Substitutions in a minibinder against a Flavobacterium profundi redoxin

The binder covers a surface made mostly of loops on a redoxin domain-containing protein from Flavobacterium profundi. Aromatic side chains stand out there, with charged and polar groups beside them. All structures and binding changes described here come from a computational model that evaluates predicted interfaces, and none is measured.

Target sequence: MHSKMKNNFILVFLLCNFCWSQNFDEGTGLSKLNVGDTIPEFKFTNLEGHLINSTEYSGKYIYINFFATWCEPCIREMKLIEKDIWEIHKSNSNFIILSFGREDTDDDIKKFINQRKFTFPIFPDKDRTIYNLFAVSFIPRNYIINPEGIIIYSEGGFYKEEFEKMKEKLNLLLSK

Starting binder sequence: MTETEKMIIKQLERKLEMLKAALKKYAALKKERKRRKKKPRSPNGKDDDEFEQEFNDTKKYIKELIRQIQDLIKLLQ

Backbone model:
């Protein structure tokens, strides 16, 4: 390995951060965590009552999605997440999706999963405890976290063109 | 006008269009709900339950859009 390879990683990292930082509310106070930030450790409970620590996913690419069960644009986006991301990458041990229903109860999430048949991991965030680490307002919200725990993608709202761009970049990252 | 202000205004315009569409849908759902109350219940109650869910979900979505618009307006102040 020579210095050209090391310099290319630094350049790619800088370009990736700049290219991926397109969230309209970055720096406005509506978004608390942005591209380049390290996510904090957090804990949540699954629908079976098991406590999960976010550090269990250390070393993986993590796709974090915030939605609500009544949110029409969130549901449209989640259909694309299921088809174009999860179905392709669910067998990759270096990748996980964590989807949190902002202010949804356990029962809201159970009903939603039964009705919509999404197969990626979906959890309640009844008290907004997880959501509040990342943002103040707006759903849907999506983040991609690299294996070092750094946010490399952040998007508020659903926009098909931006989803397609994110999908292509994620596929490249996960195919290596 | 700053680039940040231009982006916020563009988002506000998008949210206002979404709100107009949601309000139009809500008005139609209110009219349909009134019609359903005048008729005997469907032999299959599933259709009525799905309608009530869509009605309630639309109302929640409108409340969220209004809150988001208010937040965007605050950013321009």
């Amino acid at each position: 390995m020579h210095s050209k390879m090391k310099n290319n990683f630094i350049l790619v990292f800088l370009l990736c951060n700049f290219c991926w930082s397109q969230n309209f509310d970055e720096g406005t106070g509506l978004s608390k965590l942005n591209v380049g930030d390290t996510i904090p450790e957090f804990k949540f409970t699954n629908l079976e009552g098991h406590l999960i620590n976010s550090t269990e996913y250390s070393g993986k690419y993590i796709y974090i999605n915030f939605f609500a069960t009544w949110c029409e644009p969130c549901i449209r986006e989640m259909k694309l997440i299921e088809k174009d991301i999860w179905e392709i990458h669910k067998s990759n041990s270096n990748f996980i999706i964590l989807s949190f229903g902002r202010e949804d109860t356990d029962d809201d999430i159970k009903k939603f999963i039964n009705q919509r048949k999404f197969t990626f991991p979906i959890f309640p965030d009844k008290d907004r405890t997880i959501y509040n680490l990342f943002a103040v307002s707006f759903i849907p919200r999506n983040y991609i976290i690299n294996p070092e725990g750094i946010i490399i993608y952040s998007e508020g709202g659903f926009y098909k063109e931006e989803f397609e761009k994110m999908k292509e970049k994620l596929n490249l990252l996960l195919s290596k | 006008m700053t680039e940040t202000e231009k982006m916020i205004i563009k988002q506000l315009e998008r949210k206002l269009e979404m709100l107009k569409a949601a309000l139009k849908k809500y008005a139609a759902l209110k009219k349909e709900r009134k019609r359903r109350k005048k008729k005997p219940r469907s032999p299959n109650g599933k259709d009525d339950d799905e309608f009530e869910q869509e009605f309630n979900d639309t109302k929640k979505y409108i409340k969220e859009l209004i809150r988001q618009i208010q937040d965007l307006i605050k950013l321009l102040q």

The starting binder has 77 residues and meets the target with two helices. Helix 1 lies against target Phe24, Phe138 and Tyr159. Helix 2 runs from target Lys111 and Gln115, past Trp70, Pro73 and Arg102, to Ser137, Phe138, Phe24 and Thr28. Substitutions always refer to the binder, and each variant is made from the best design so far.

1. Relative to the starting design, Q68R seems to strongly disfavor complex formation. Binder Gln68, on helix 2, rests against target Phe138, and with arginine there the model finds no reliable binding arrangement. Target Arg102 and Arg128 are nearby, so a longer, positively charged side chain may suffer both repulsion and crowding. The starting design is kept.

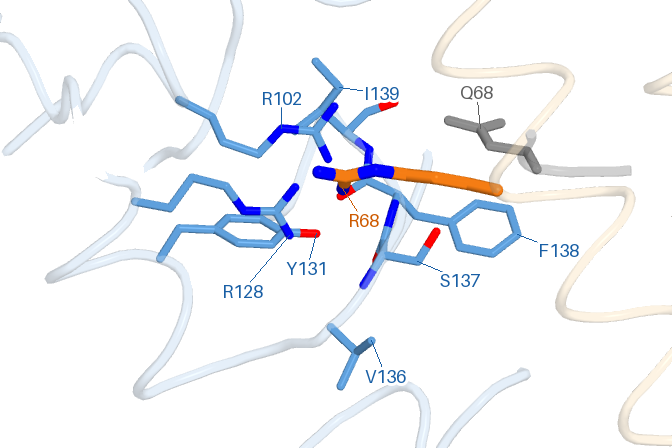
Q68R overlaid on the earlier pose near target Arg102, Arg128, Phe138 and Ile139, with the old side chain gray, the new one orange and target residues blue. The close-ups each come from a single predicted structure, whose polar contacts are dashed; the description keeps to bonds found in a majority of the models.

2. The K15A, Q53L, L72M variant shows greatly reduced predicted binding, and its placement on the target is uncertain. Before the change, binder Lys15 on helix 1 leans on target Phe138. On helix 2, Gln53 touches target Lys111 and hydrogen-bonds to Gln115, while Leu72 sits against target Phe24 and Phe138. Alanine has less reach than lysine, leucine has no side-chain hydrogen bonds to offer, and methionine is more flexible than leucine. Any of these could matter, and none is kept.

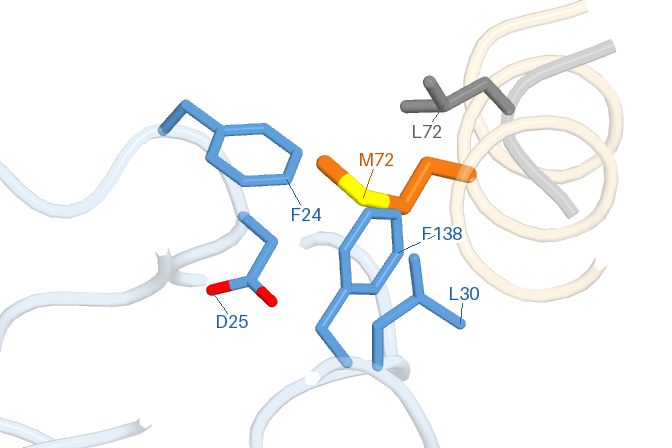
L72M overlaid on the earlier pose, with target Phe24, Leu30 and Phe138.

3. Together, Y61W and L72Q render the binder far less sticky toward the target in the model, leaving no dependable complex. Binder Tyr61, on helix 2, lies against target Trp70 and Pro73, where a larger ring may not fit. Glutamine at 72 would put a polar amide beside the two target phenylalanines that leucine covers. The effects cannot be separated, and the starting design stays.

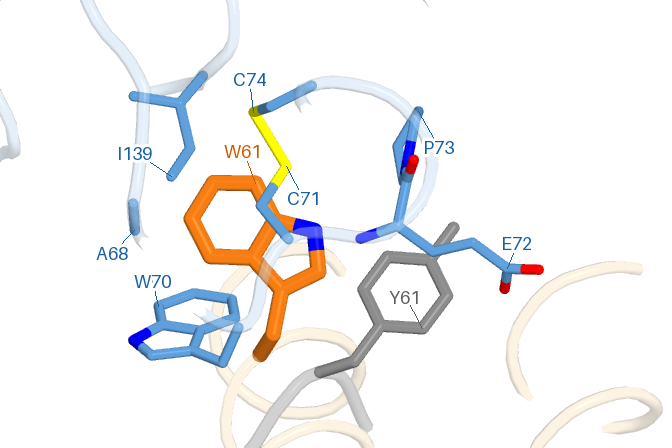
Y61W overlaid on the earlier pose, with target Trp70, Glu72 and Pro73.

4. Relative to the starting design, R41P is predicted to favor complex formation. Position 41 is in the loop between the binder's helices, and neither arginine nor proline makes a lasting contact with the target. The pose shifts, however: binder Ile8 meets target Thr28, Tyr61 reaches target Glu72, and Gln68 gains a hydrogen bond to the backbone of target Ile139. Proline restricts the backbone and here removes a charge from a very basic stretch, which may influence how the helices settle. R41P is carried forward.

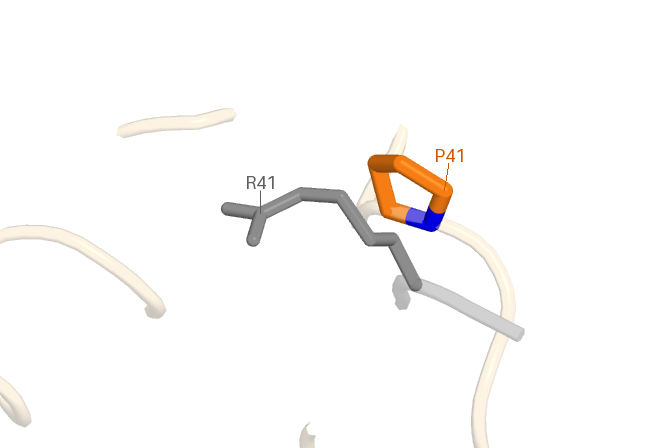
R41P, with no target residue close enough to be drawn.

5. The Y61F, Q68A variant shows much weaker predicted binding than the R41P design, with no trustworthy pose. Binder Tyr61, now against target Glu72 and Pro73, keeps its ring but loses its hydroxyl. Alanine at 68 would give up most of the surface facing target Phe138 and cannot make the side-chain hydrogen bond to the Ile139 backbone. That loss is a plausible cause, but it is not tested alone. Both substitutions are dropped.

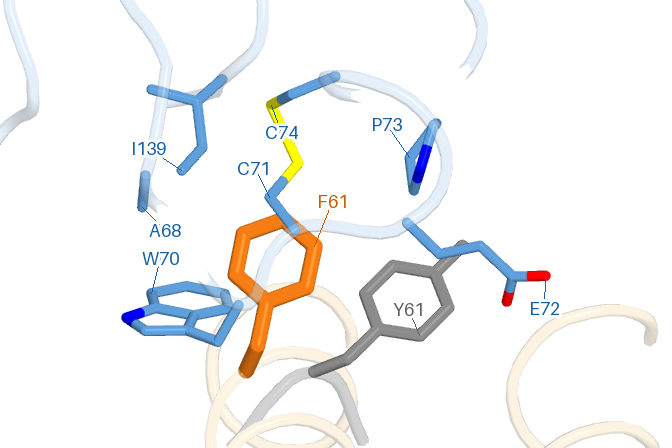
Y61F overlaid on the earlier pose, with target Trp70, Glu72 and Pro73.

6. D57L makes the binder far less sticky in the prediction, and the model can no longer place it with certainty. Binder Asp57, on helix 2, lies against target Trp70. Leucine might seem a natural partner for an indole ring, yet this spot appears to prefer the small, charged side chain. The contact alone does not explain why. Asp57 stays.

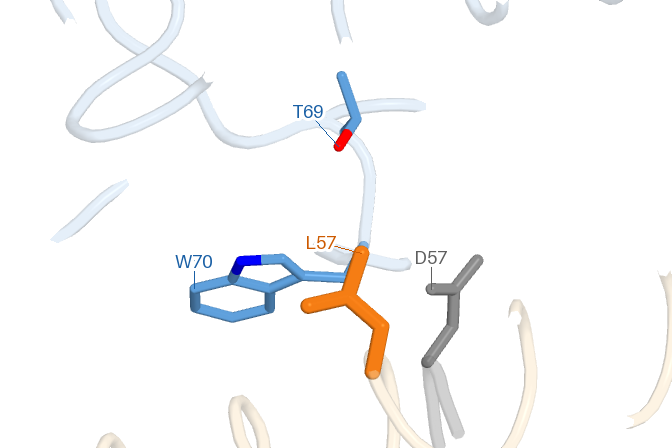
D57L overlaid on the earlier pose, beside target Thr69 and Trp70.

7. Relative to the best design so far, T4Q, K31V and R67K together seem to favor complex formation. Near the start of helix 1, binder Thr4 only grazes target Gly27, whereas the longer Gln4 hydrogen-bonds to the backbone of target Phe24 and Glu26. On helix 2, Arg67 sits close to the like charge of target Arg102. Lys67 is still positive, but it loses that close approach and just brushes target Ser137. Position 31, on helix 1, stays clear of the target. Elsewhere, binder Asp71 gains contact with target Phe138, and Ile8 leaves target Thr28. New hydrogen bonds and eased repulsion could both contribute, and all three substitutions are carried forward.

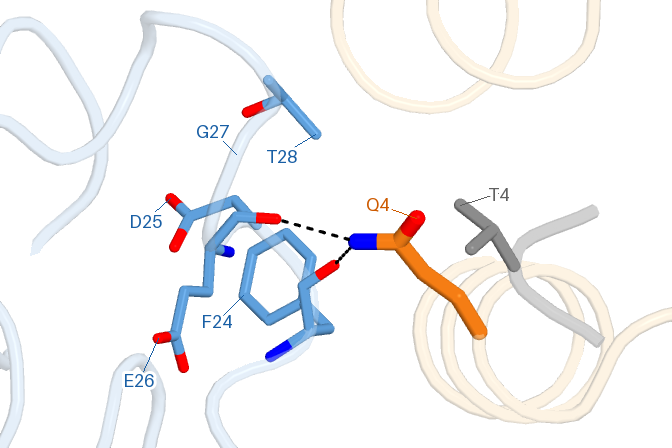
T4Q beside the target stretch from Phe24 to Thr28.

8. The I8F variant shows sharply reduced predicted binding and no settled pose. Binder Ile8, on helix 1, makes only glancing contact with target Phe24. A phenyl ring could in principle extend that contact, but the result suggests that its bulk or shape is hard to accommodate. Light contact need not mean spare room. Ile8 is retained.

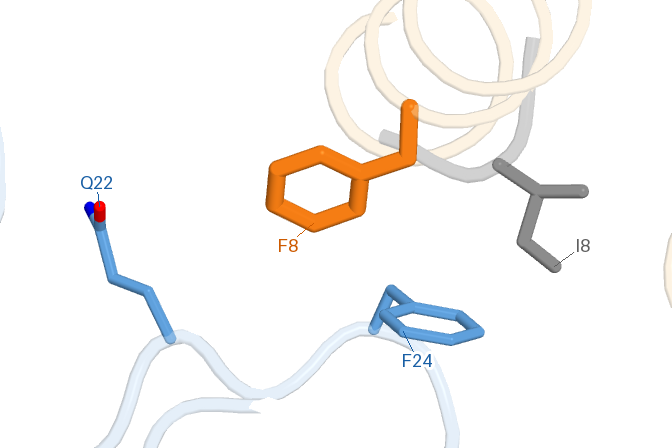
I8F overlaid on the earlier pose, near target Gln22 and Phe24.

9. In the model, Q4H, D57Y and L72E leave the binder far less sticky, without a credible complex. Histidine may not reproduce the hydrogen bonds from binder Gln4 to the target's Phe24 and Glu26 backbone. Tyrosine, like leucine earlier, replaces Asp57 with something bulkier and uncharged beside target Trp70. Glutamate at 72 would press a charge against target Phe24 and Phe138. Each is a possible cause, and none is kept.

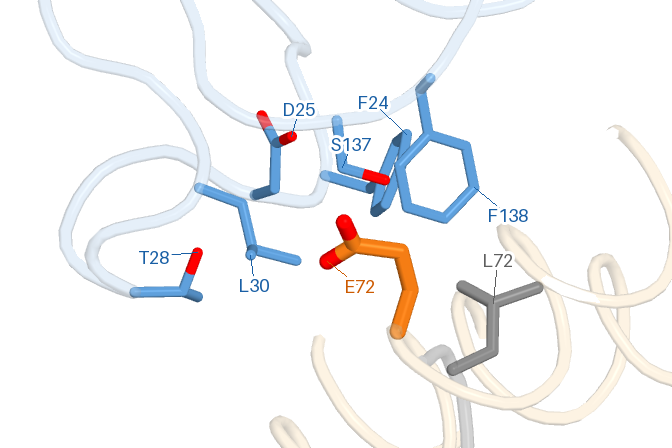
L72E overlaid on the earlier pose, with target Phe24, Asp25, Leu30 and Phe138.

10. Compared with the best design so far, M7Y, Q11L and K60I are predicted to disfavor complex formation, though less severely than the preceding variant. On helix 1, Tyr7 keeps methionine's contact with target Phe24 and adds Tyr159. Leu11 still touches Phe24 but loses both the packing and the hydrogen bond that glutamine has with Tyr159. On helix 2, Ile60 meets target Trp70 as lysine does. Binder Arg14 gains a hydrogen bond to the target Phe158 backbone, and Tyr61 regains Trp70. These additions do not yield a net benefit, perhaps because the Gln11 hydrogen bond is worth more, although no variant isolates it. The set is dropped.

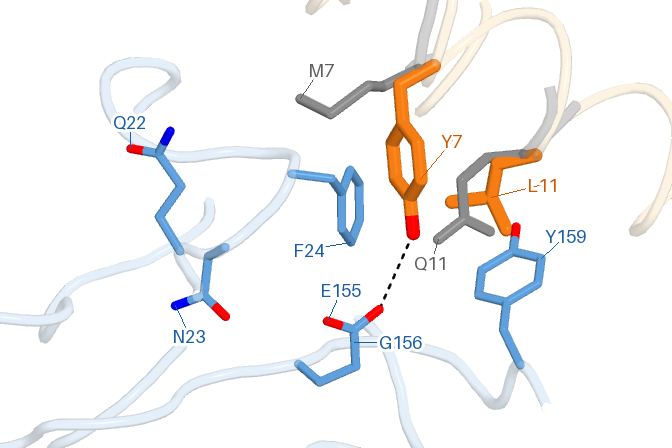
M7Y and Q11L, with target Phe24, Gly156 and Tyr159.

11. The E64A variant shows a large drop in predicted binding, and the pose becomes unreliable. Binder Glu64, on helix 2, lies along target Trp70 and forms a salt bridge with target Arg102. Alanine suits a helix but offers neither the reach nor the charge. Since this is the only substitution, it is good evidence that the modelled interface depends on this glutamate, which stays.

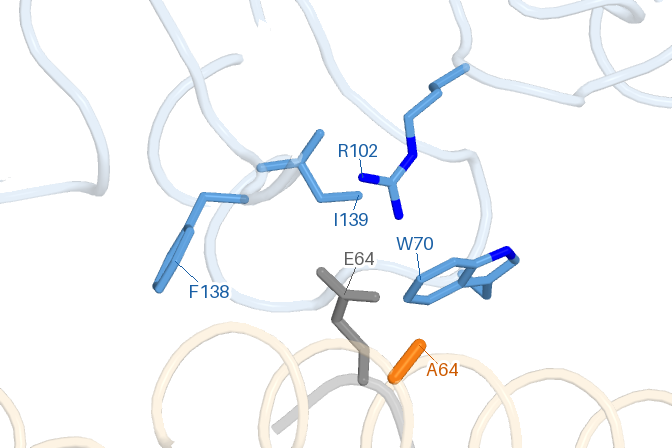
E64A overlaid on the earlier pose, with target Trp70, Arg102, Phe138 and Ile139.

12. Q68F with L72N renders the binder far less sticky in the computed result, with no convincing placement. Phenylalanine at binder position 68 could in principle stack with target Phe138, but it cannot hydrogen-bond to the Ile139 backbone. Asparagine at 72 is polar and a poor chemical match for target Phe24 and Phe138. Every variant replacing Leu72 has fared badly, though always with other substitutions present. Neither change is kept.

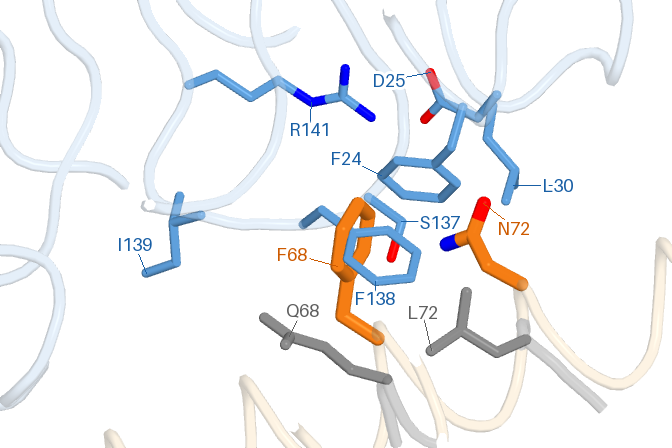
Q68F and L72N overlaid on the earlier pose, with target Phe24, Phe138 and Ile139.

13. Relative to the best design so far, I66H and Q68E seem to favor complex formation. Binder position 66, on helix 2, has no persistent target contact with either side chain. Glu68 is nearly the same shape as glutamine and preserves both the contact with target Phe138 and the hydrogen bond to the Ile139 backbone. Its negative charge may accept that bond more strongly and suit the nearby target arginines, which would also fit the poor result with Arg68. The contacts themselves are unchanged, and His66 may contribute indirectly. Both substitutions are carried forward.

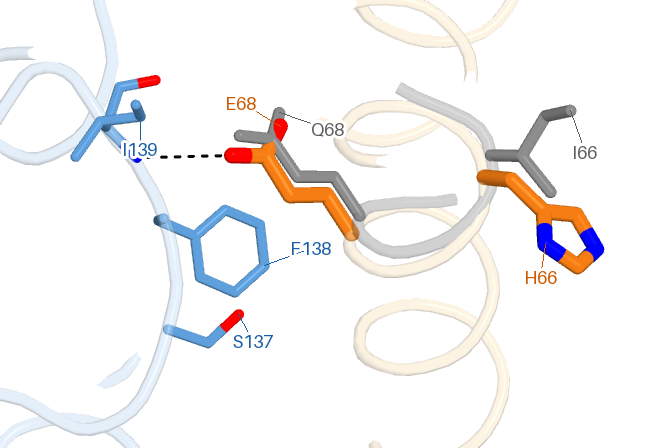
Q68E and I66H, with target Ser137, Phe138 and Ile139.

14. The L23Q, K24E variant shows essentially unchanged predicted binding. Both binder positions are on helix 1, out of regular contact with the target before and after, which may be why even a charge reversal is tolerated. Binder Glu64 loses a contact with target Ile139 at no evident cost. The pair is not adopted.

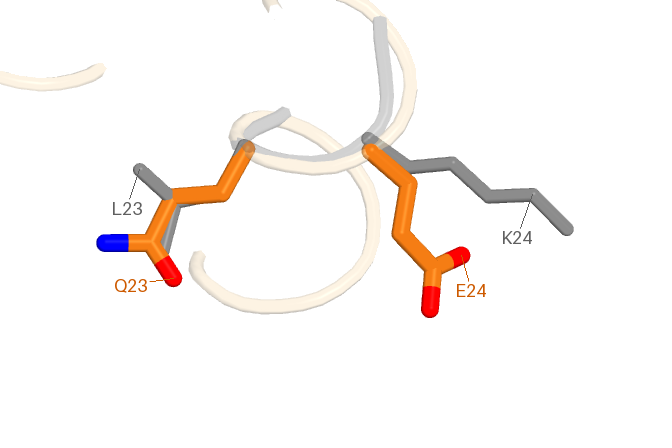
L23Q and K24E, with no target residue near enough to be drawn.

15. E50D leaves the binder about as sticky as before in the model. Binder Glu50, on helix 2, has no sustained target contact, and aspartate only skims target Gln115. Shortening the side chain while keeping its charge appears to matter little at this edge of the interface. Glu50 stays.

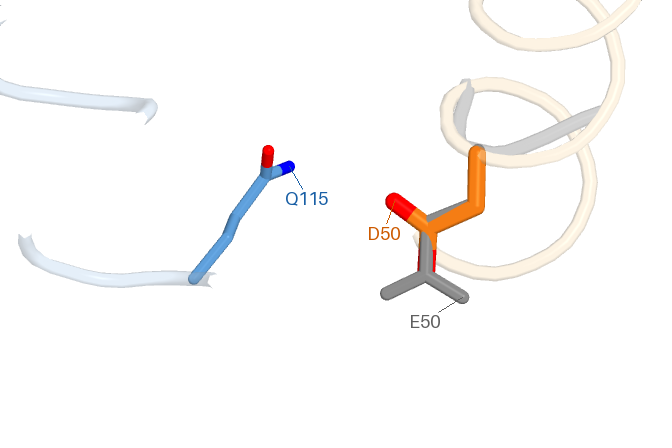
E50D near target Gln115.

The best design overall is variant 13, which carries T4Q, K31V, R41P, I66H, R67K and Q68E. Its predicted binding is far better than that of the starting design, and the model is confident of its interface.

Final binder sequence: MTEQEKMIIKQLERKLEMLKAALKKYAALKVERKRRKKKPPSPNGKDDDEFEQEFNDTKKYIKELHKEIQDLIKLLQ

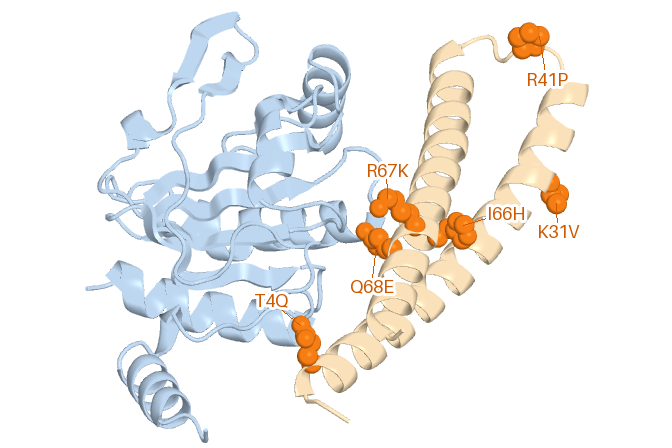
The final complex, with the target pale blue, the binder pale orange and side chains that differ from the start as orange spheres.

For this target, the predictions favor a binder whose side chains cover the aromatic rings while also meeting the polar groups beside them. On helix 2, the clearest needs are Glu64, which touches target Trp70 and Ile139 and pairs with Arg102, and the small, acidic Asp57 against Trp70. Position 68 does best with a glutamate or glutamine that lies on target Phe138 and accepts a hydrogen bond from the Ile139 backbone. Leucine appears to suit position 72, against target Phe24 and Phe138, and tyrosine position 61, against Glu72 and Pro73, though both are changed only in combinations. Binder Gln53, Lys60, Asp71 and Leu75 complete this face.

On helix 1, the favored design uses Gln4 to reach the target backbone at Phe24 and Glu26, Met7 to cover Phe24, Gln11 to hydrogen-bond to Tyr159, and Arg14 to pair with Glu162. Away from the interface, proline at loop position 41 also helps in the model.

The predictions argue against arginine at binder position 68, phenylalanine at 8, leucine at 57 and alanine at 64. More tentatively, they discourage polar residues at 72 and the exchange of hydrogen-bonding side chains at 11, 53 and 68 for nonpolar ones.